Reading an antibody interface with a DUF6894 protein

The target is a DUF6894 family protein from Roseovarius, possibly a single domain of it: MAHFYFDVNDGRKRSVDDYGVTYNIKDEAKQAAMRELSLIIRDDLPDGERANYVVTVRDETSTPIYVVMAAVMGESLLEYT

The starting design is an antibody Fv: VH: QVQLVQSGAEVKKPGSSVKVSCKASGGFLYQLRLSWVRQAPGQGLEWMGWIKPSKDKTNYAQKFQGRVIITADESSNTAYMELNSLKSEDTAVYYCAKFSYLPSPDDPGSYGIALDIWGQGTMVTVSS VL: DIVLTQTPLSLPVSLGDQASISCRSSQSLLNSYGDTNLHWYLQKPGQSPKLLIYKVSDRLSGVPDRFSGSGSGTDFTLKISRVEAEDLGVYFCSQVLDIETVTFGAGTKLELK

The two are predicted to dock like this:
């Protein structure tokens, strides 16, 4: 059992996790970070032009041990007559 | 675990405004989607709107459009709901509540989206 | 606008009875992800609403298995197999089809005869 902290940077603001979550092993925390990223994108993903997200996992010593990132960008492909 | 603590009861006169606060702890308001819901005495629940601070976005129920203003102060981790031009029928308990993504036990990629964490409520009484 | 109609509005019971509460939606609640965000809340006197069941049938952690939810599309039901004293209060259904708006039913008061 270990305690992990999940920091989020959405390209506008960095949110440093002071509370954390306990998991049995490190691989569970890595999977949780990827899931967290997907849920942030689902809830935040906007009608905007570009979104960049970084989730960083820190261990109990505040050491970064894992990072997951995503960039989302849409572009219209239009033709006219 | 996120907790939501609201400001105390208020008594207001018709025509005035009220501003109710909702302070988040155990998480960052910036990352939340937070709703306001009211309940008149003996009546049902009425959704007023939500705010998503990370996107600078609000959405108001049509009934309250033009009278309600929902804001967030990220430095104090506090959201606010202001209701203008108060009438006696605005007498109610006002709740803040946050959306949560709740996993389905039998489908790992499936989530429910529900108002899961609620503040304790703020009684607003509008009387002459 | 999505309207949720609950029946009955008042449900008198004796302890140990089975209770059944209906929620009907004015339109299908199946979203584009294939999820149905129809939820059930219990509000006890003087308290905030408490989520019991989400996504039609998923019980929140700590909710007893005597509570069960079912339904699809527009018709949904909450059942309590054996009513206990702590189950008394007002039950609301709620929808969050696309997270843009939230609607509640008018409520069903579960009360002793």
């Amino acid at each position: 059992m270990a305690h992990f902290y999940f920091d989020v940077n959405d390209g506008r603001k960095r949110s440093v996790d002071d509370y954390g979550v306990t998991y049995n092993i490190k691989d569970e925390a890595k999977q949780a970070a990827m899931r967290e990223l997907s849920l942030i994108i689902r809830d935040d993903l906007p009608d905007g032009e570009r979104a960049n997200y970084v989730v960083t996992v820190r261990d109990e010593t505040s050491t970064p041990i894992y990072v997951v990132m995503a960039a989302v960008m849409g572009e219209s492909l239009l033709e006219y007559t | 675990q996120v907790q939501l603590v609201q400001s105390g009861a208020e008594v207001k006169k018709p025509g005035s405004s009220v501003k109710v606060s909702c302070k988040a702890s155990g998480g960052f308001l910036y990352q939340l989607r937070l709703s306001w819901v009211r309940q008149a005495p003996g009546q049902g629940l009425e959704w007023m709107g939500w705010i998503k601070p990370s996107k600078d976005k609000t959405n108001y129920a049509q009934k309250f459009q033009g009278r309600v203003i929902i804001t967030a102060d990220e430095s104090s981790n506090t959201a606010y709901m202001e209701l203008n031009s108060l009438k006696s029928e605005d007498t109610a308990v006002y709740y803040c509540a946050k959306f949560s993504y709740l996993p389905s036990p039998d489908d790992p990629g499936s989530y429910g989206i529900a108002l899961d964490i609620w503040g304790q409520g703020t009684m607003v009484t509008v009387s002459s | 606008d999505i309207v949720l109609t609950q029946t009955p509005l008042s449900l008198p019971v004796s302890l140990g009875d089975q209770a059944s509460i209906s929620c009907r939606s004015s339109q299908s609640l199946l979203n584009s992800y294939g999820d149905t965000n129809l939820h059930w809340y219990l509000q006890k006197p003087g308290q905030s609403p408490k989520l019991l069941i989400y996504k039609v049938s998923d019980r929140l952690s700590g909710v007893p298995d005597r509570f069960s939810g079912s339904g699809s599309g527009t018709d949904f039901t909450l059942k309590i197999s054996r009513v206990e004293a702590e189950d008394l209060g007002v039950y609301f259904c709620s929808q969050v089809l696309d997270i843009e708006t939230v609607t509640f039913g008018a409520g069903t008061k579960l009360e002793l005869k």

The target's site includes helical residues, among them Leu39, Ile40, Arg42, Asp43 and Asp44, strand residues Val8 and Tyr53, and loop residues between Asp10 and Tyr19. Numbering runs sequentially along each chain. All structures and binding effects here are computed, not measured. Each candidate is compared with the baseline, the best design so far.

What happens with heavy-chain Q31I and light-chain I99N together? Gln31 in CDR-H1 rests on target Val8 and hydrogen-bonds to Ser15, while Ile99 in CDR-L3 grazes target Asp43.

Prediction: The candidate is a much poorer predicted binder, with no reliable placement on the target. Isoleucine cannot make glutamine's hydrogen bond, but either substitution could be responsible.

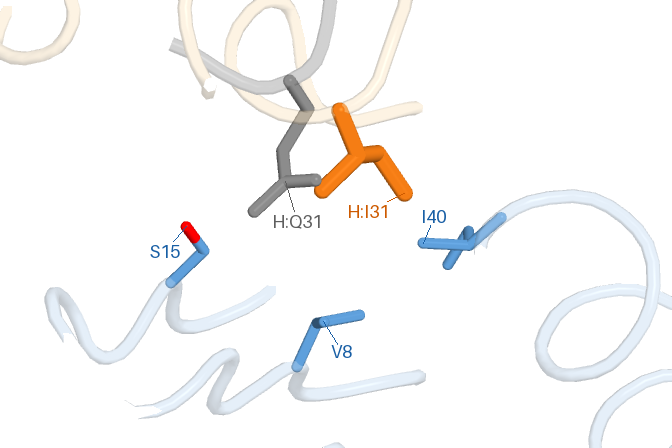
Heavy-chain Q31I near target Val8, Ser15 and Ile40, with the old side chain gray, the new one orange and target residues blue. Each close-up shows one of several predicted models, with close polar atoms joined by dashes; the description keeps to bonds found in a majority of the models.

How does heavy-chain G27D with light-chain I99P fare? Gly27 in CDR-H1 brushes target Tyr19, and Ile99 brushes Asp43.

Prediction: This is a poorer predicted binder, and its position is uncertain. Losing glycine and adding proline both restrict the backbone, which might distort either loop.

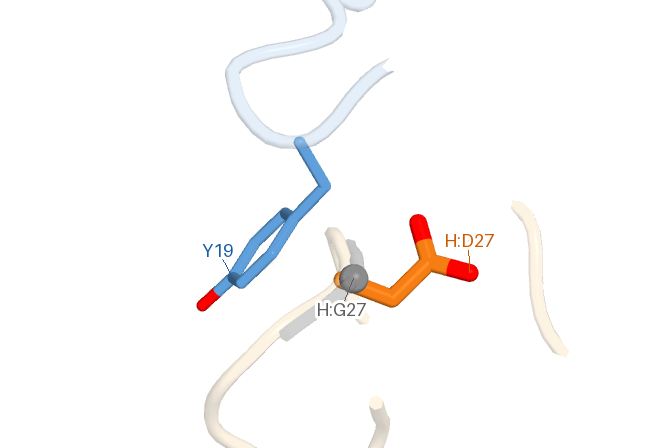
Heavy-chain G27D beside target Tyr19.

What does heavy-chain F28V do? The Phe28 ring in CDR-H1 lies against target Ser15 and Val16.

Prediction: Predicted binding is about the same, and the baseline stays. Valine only skims target Val16 and Tyr19, suggesting that the ring's packing contributes little.

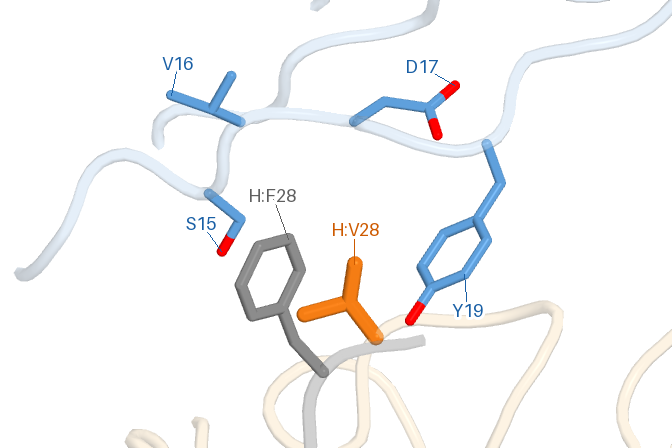
Heavy-chain F28V with target Ser15, Val16, Asp17 and Tyr19.

What about light-chain I99K, which puts a positive charge where isoleucine just reaches target Asp43?

Prediction: The candidate is a better predicted binder and becomes the baseline. Lys99 hydrogen-bonds to the backbone of target Asp43 and Leu45. Its long, amine-tipped side chain probably satisfies carbonyl oxygens that isoleucine cannot.

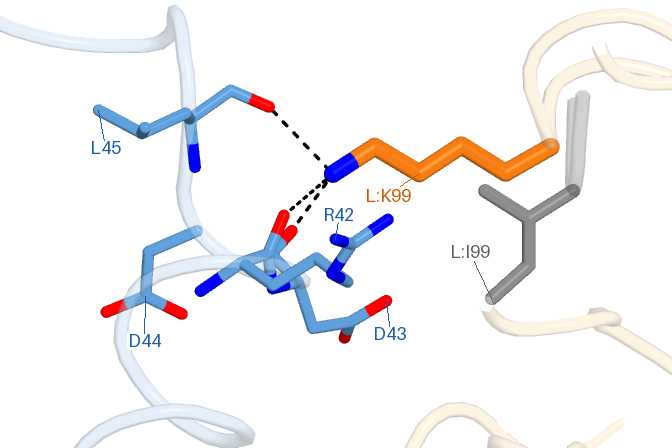
Light-chain I99K with target Arg42, Asp43, Asp44 and Leu45.

What follows from heavy-chain Y30R/K52R? Tyr30 in CDR-H1 hydrogen-bonds to target Asp10 and packs against it and Lys13. Lys52 in CDR-H2 forms salt bridges with target Asp43 and Asp44.

Prediction: A much poorer predicted binder results, without a trustworthy bound structure. Arginine at 30 might be repelled by target Lys13, and at 52 its broader tip might fit badly. The two effects cannot be separated.

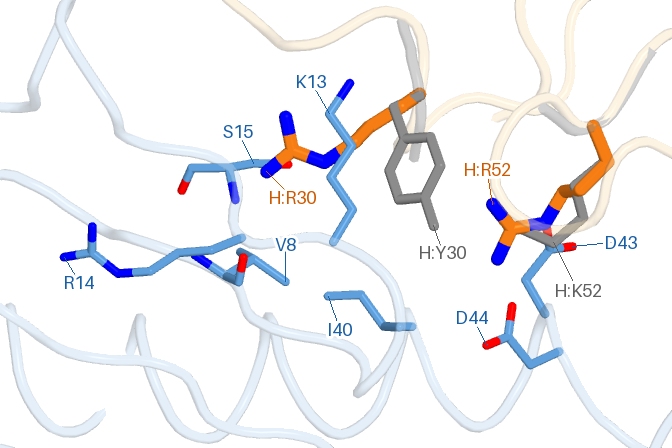
Heavy-chain Y30R/K52R laid onto the earlier design's pose, with target Val8, Lys13, Arg14, Ser15, Ile40, Asp43 and Asp44.

How does heavy-chain G109K compare? Gly109 in CDR-H3 makes a backbone hydrogen bond to target Arg42.

Prediction: It is neither a better nor a poorer predicted binder to any clear degree, so the baseline stands. Lys109 makes no lasting target contact, which suggests that the lost bond matters little.

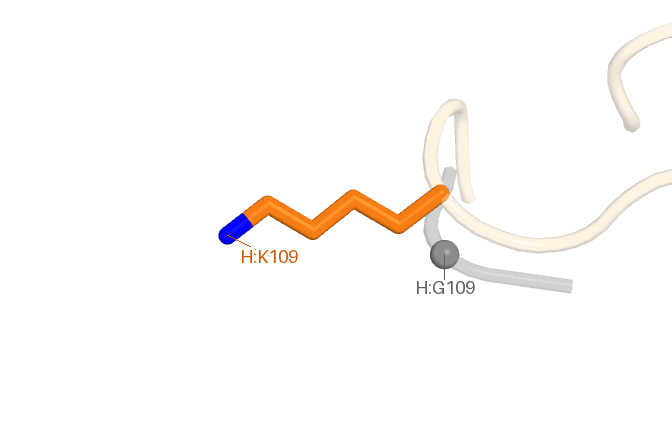
Heavy-chain G109K, with no target residue close enough to draw.

What comes of heavy-chain K52P/Y101F? Lys52 pairs with target Asp43 and Asp44. Tyr101 in CDR-H3 lies against target Leu39, Arg42 and Asp43 and hydrogen-bonds to Asp43.

Prediction: The pair makes a much poorer predicted binder that finds no dependable position. Removing both the charge and the hydroxyl plausibly leaves Asp43 short of partners, though proline could also disturb CDR-H2.

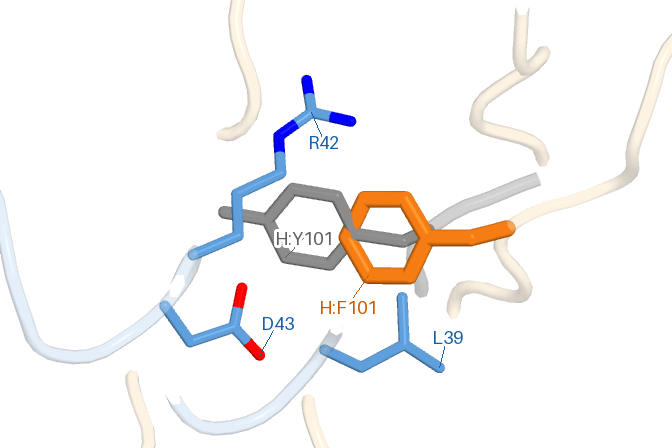
Heavy-chain Y101F with target Leu39, Arg42 and Asp43.

What is the effect of heavy-chain R33K? Arg33 in CDR-H1 forms a salt bridge with target Asp43 and hydrogen-bonds to its backbone.

Prediction: This candidate is a much poorer predicted binder, and its docking is unresolved. Lysine keeps the charge, so arginine's reach and multiple hydrogen-bond donors probably matter.

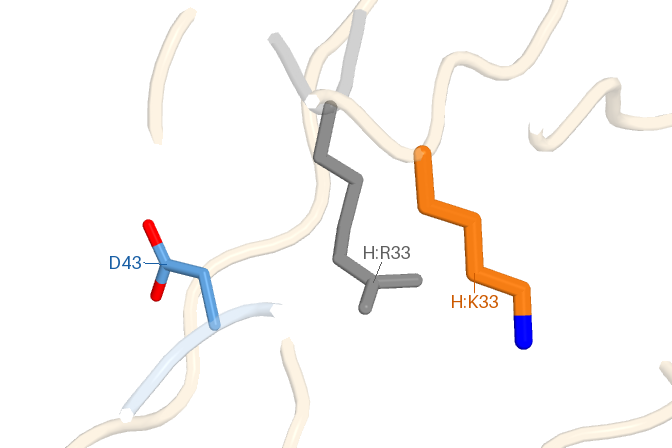
Heavy-chain R33K beside target Asp43.

And heavy-chain R33K/P103L? Arg33 holds target Asp43, whereas Pro103 in CDR-H3 has no consistent target contact.

Prediction: It too is a much poorer predicted binder with no reliable placement. R33K alone does similar damage, so little can be learned about leucine except that it offers no rescue.

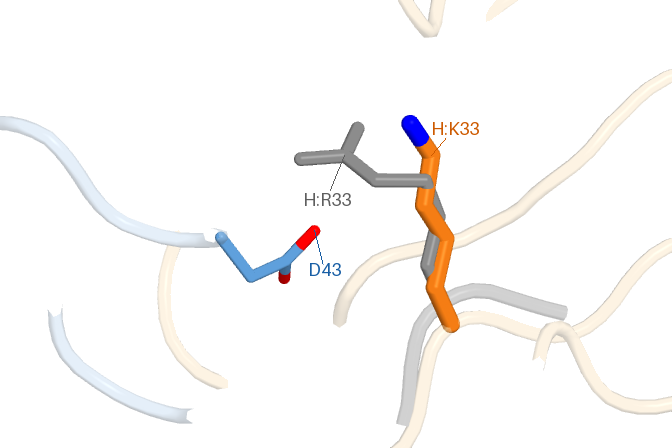
Heavy-chain R33K, from the R33K/P103L candidate, beside target Asp43.

Where does heavy-chain R33H/K57P lead? Besides Arg33's bonds to target Asp43, it involves Lys57 in CDR-H2, which forms a salt bridge with target Asp47.

Prediction: The result is a much poorer predicted binder whose bound arrangement is unclear. Histidine is short and mostly neutral, and proline is uncharged, so two salt bridges are probably lost, with unknown shares in the decline.

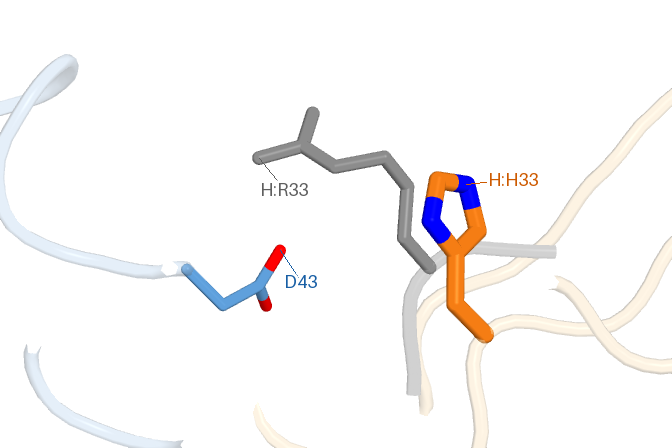
Heavy-chain R33H beside target Asp43.

What does light-chain D35E change? Asp35 in CDR-L1 pairs with target Arg42 in the starting design but has no stable contact in the current baseline.

Prediction: Here is a better predicted binder, which becomes the baseline. Glu35 forms a salt bridge with Arg42, probably because its extra methylene extends its reach. Light-chain Tyr33 also settles against Arg42 as heavy-chain Tyr111 leaves it. Heavy-chain Gln31 regains its bond to target Ser15, and Phe28 loses contact with Asp17.

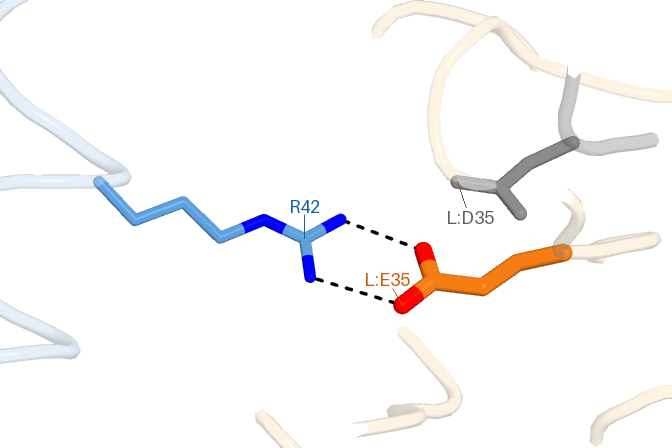
Light-chain D35E beside target Arg42.

How does heavy-chain I113W play out? Ile113 in CDR-H3 makes only glancing contact with target Arg42.

Prediction: The candidate is a much poorer predicted binder. Trp113 packs against target Asp43, but heavy-chain Tyr101 loses its hydrogen bond to that residue. The bulky ring seems to displace a more valuable polar interaction.

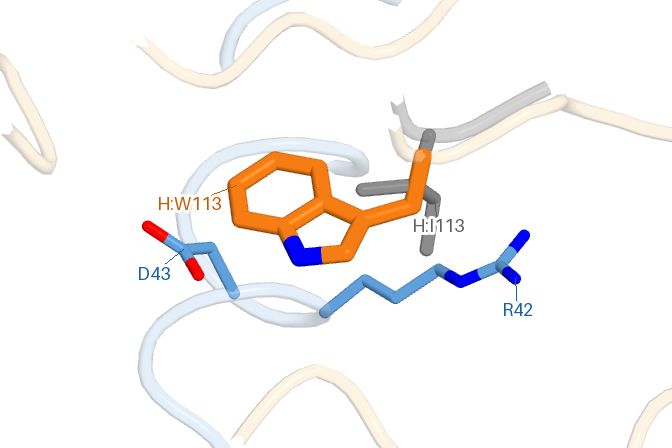
Heavy-chain I113W with target Arg42 and Asp43.

What happens with heavy-chain G26Y/K55R? Gly26 in CDR-H1 grazes target Tyr19, and Lys55 in CDR-H2 rests against target Asp44.

Prediction: This is a poorer predicted binder. Tyr26 packs against Tyr19, and Arg55 forms salt bridges with target Asp10 and Asp44 but sits close to the positive Arg12. CDR-H1 contacts also shift, with Gln31 trading target Ser15 for Glu36. Repulsion may outweigh the new bridges, although neither substitution is tested alone.

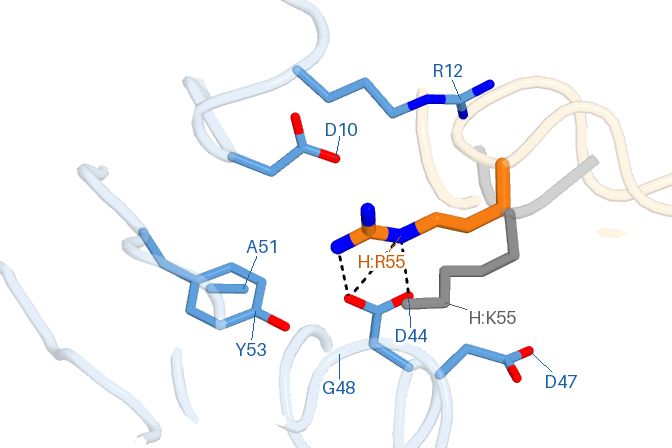
Heavy-chain K55R with target Asp10, Arg12, Asp44, Asp47, Gly48, Ala51 and Tyr53.

How does heavy-chain R33K fare on the present baseline, which includes light-chain Glu35? Arg33 still forms its salt bridge with target Asp43.

Prediction: It is a poorer predicted binder. Lys33 keeps no regular target contact, supporting the idea that charge alone is insufficient here.

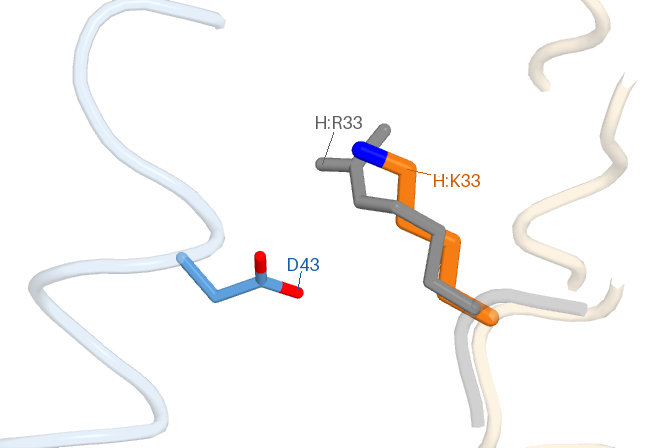
Heavy-chain R33K beside target Asp43.

What about heavy-chain G26Y/P103E? Gly26 brushes target Tyr19, and Pro103 makes no persistent contact.

Prediction: The candidate is a better predicted binder and takes over as the baseline. Tyr26 packs against target Asp18 and Tyr19, while Glu103 has no lasting partner. Along CDR-H1, Gly27 gains a backbone hydrogen bond to target Asp18, Leu29 meets Asp17 and Tyr30 meets Val8, while Phe28 stops packing against Ser15 and Val16, and Tyr30 against Lys13. The reseated loop may explain the gain, but G26Y also appears in a poorer candidate, and neither substitution can take the credit alone.

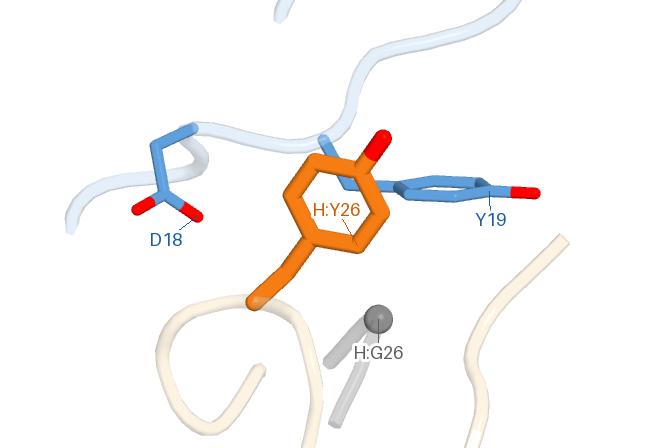
Heavy-chain G26Y with target Asp18 and Tyr19.

What does heavy-chain G109Y do? In this baseline, Gly109 has no stable target contact.

Prediction: A poorer predicted binder emerges, so the baseline is kept. Tyr109 finds no steady partner either. Heavy-chain Glu103 gains a salt bridge with target Arg35, while Tyr26 loses Asp18. Since lysine is tolerated here, the contacts offer no clear explanation.

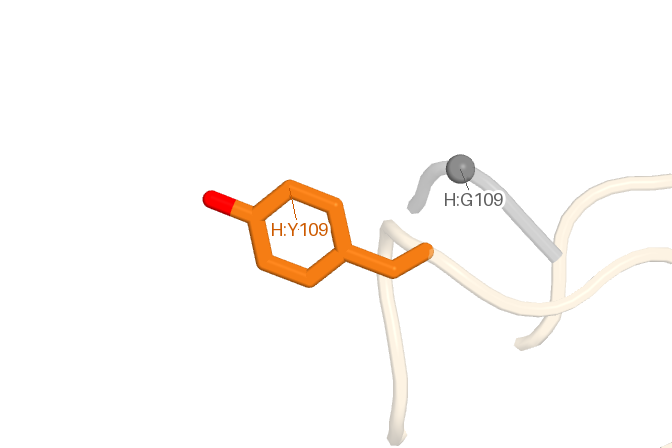
Heavy-chain G109Y, with no target residue close enough to draw.

The best design carries light-chain D35E/I99K and heavy-chain G26Y/P103E. It is a much better predicted binder than the start, and its interface is modelled with confidence.

Its sequence is: VH: QVQLVQSGAEVKKPGSSVKVSCKASYGFLYQLRLSWVRQAPGQGLEWMGWIKPSKDKTNYAQKFQGRVIITADESSNTAYMELNSLKSEDTAVYYCAKFSYLESPDDPGSYGIALDIWGQGTMVTVSS VL: DIVLTQTPLSLPVSLGDQASISCRSSQSLLNSYGETNLHWYLQKPGQSPKLLIYKVSDRLSGVPDRFSGSGSGTDFTLKISRVEAEDLGVYFCSQVLDKETVTFGAGTKLELK

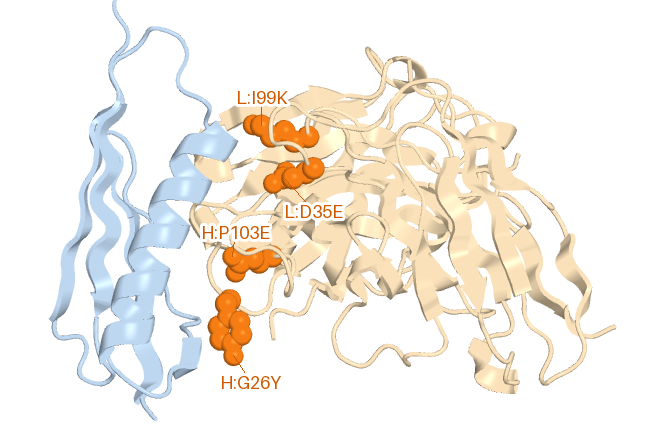
The final complex, with the target pale blue, the binder pale orange and side chains that differ from the start as orange spheres.

The predictions favor surrounding target Asp43 and Asp44 with well-placed positive charges and hydrogen-bond donors. Heavy-chain position 33 needs arginine, and light-chain 99 benefits from a lysine that reaches the target backbone. Heavy-chain Lys52 and Tyr101 also look worth keeping, though they are changed only in paired substitutions. Target Arg42 is best met by a long acidic side chain, glutamate at light-chain 35.

Elsewhere, the favored design uses tyrosines: heavy-chain Tyr101 and Tyr111 against target Leu39, Tyr26 against Asp18 and Tyr19, and Tyr30 against Val8 and Ile40 while bonding to Asp10 and Asp44. Heavy-chain 28 tolerates valine in place of its ring.

The predictions argue against replacing heavy-chain Arg33, even with lysine, against tryptophan at heavy-chain 113 or tyrosine at 109, and more tentatively against added positive charge near target Arg12. Above all, they favor additions that leave the polar network around Asp43 intact.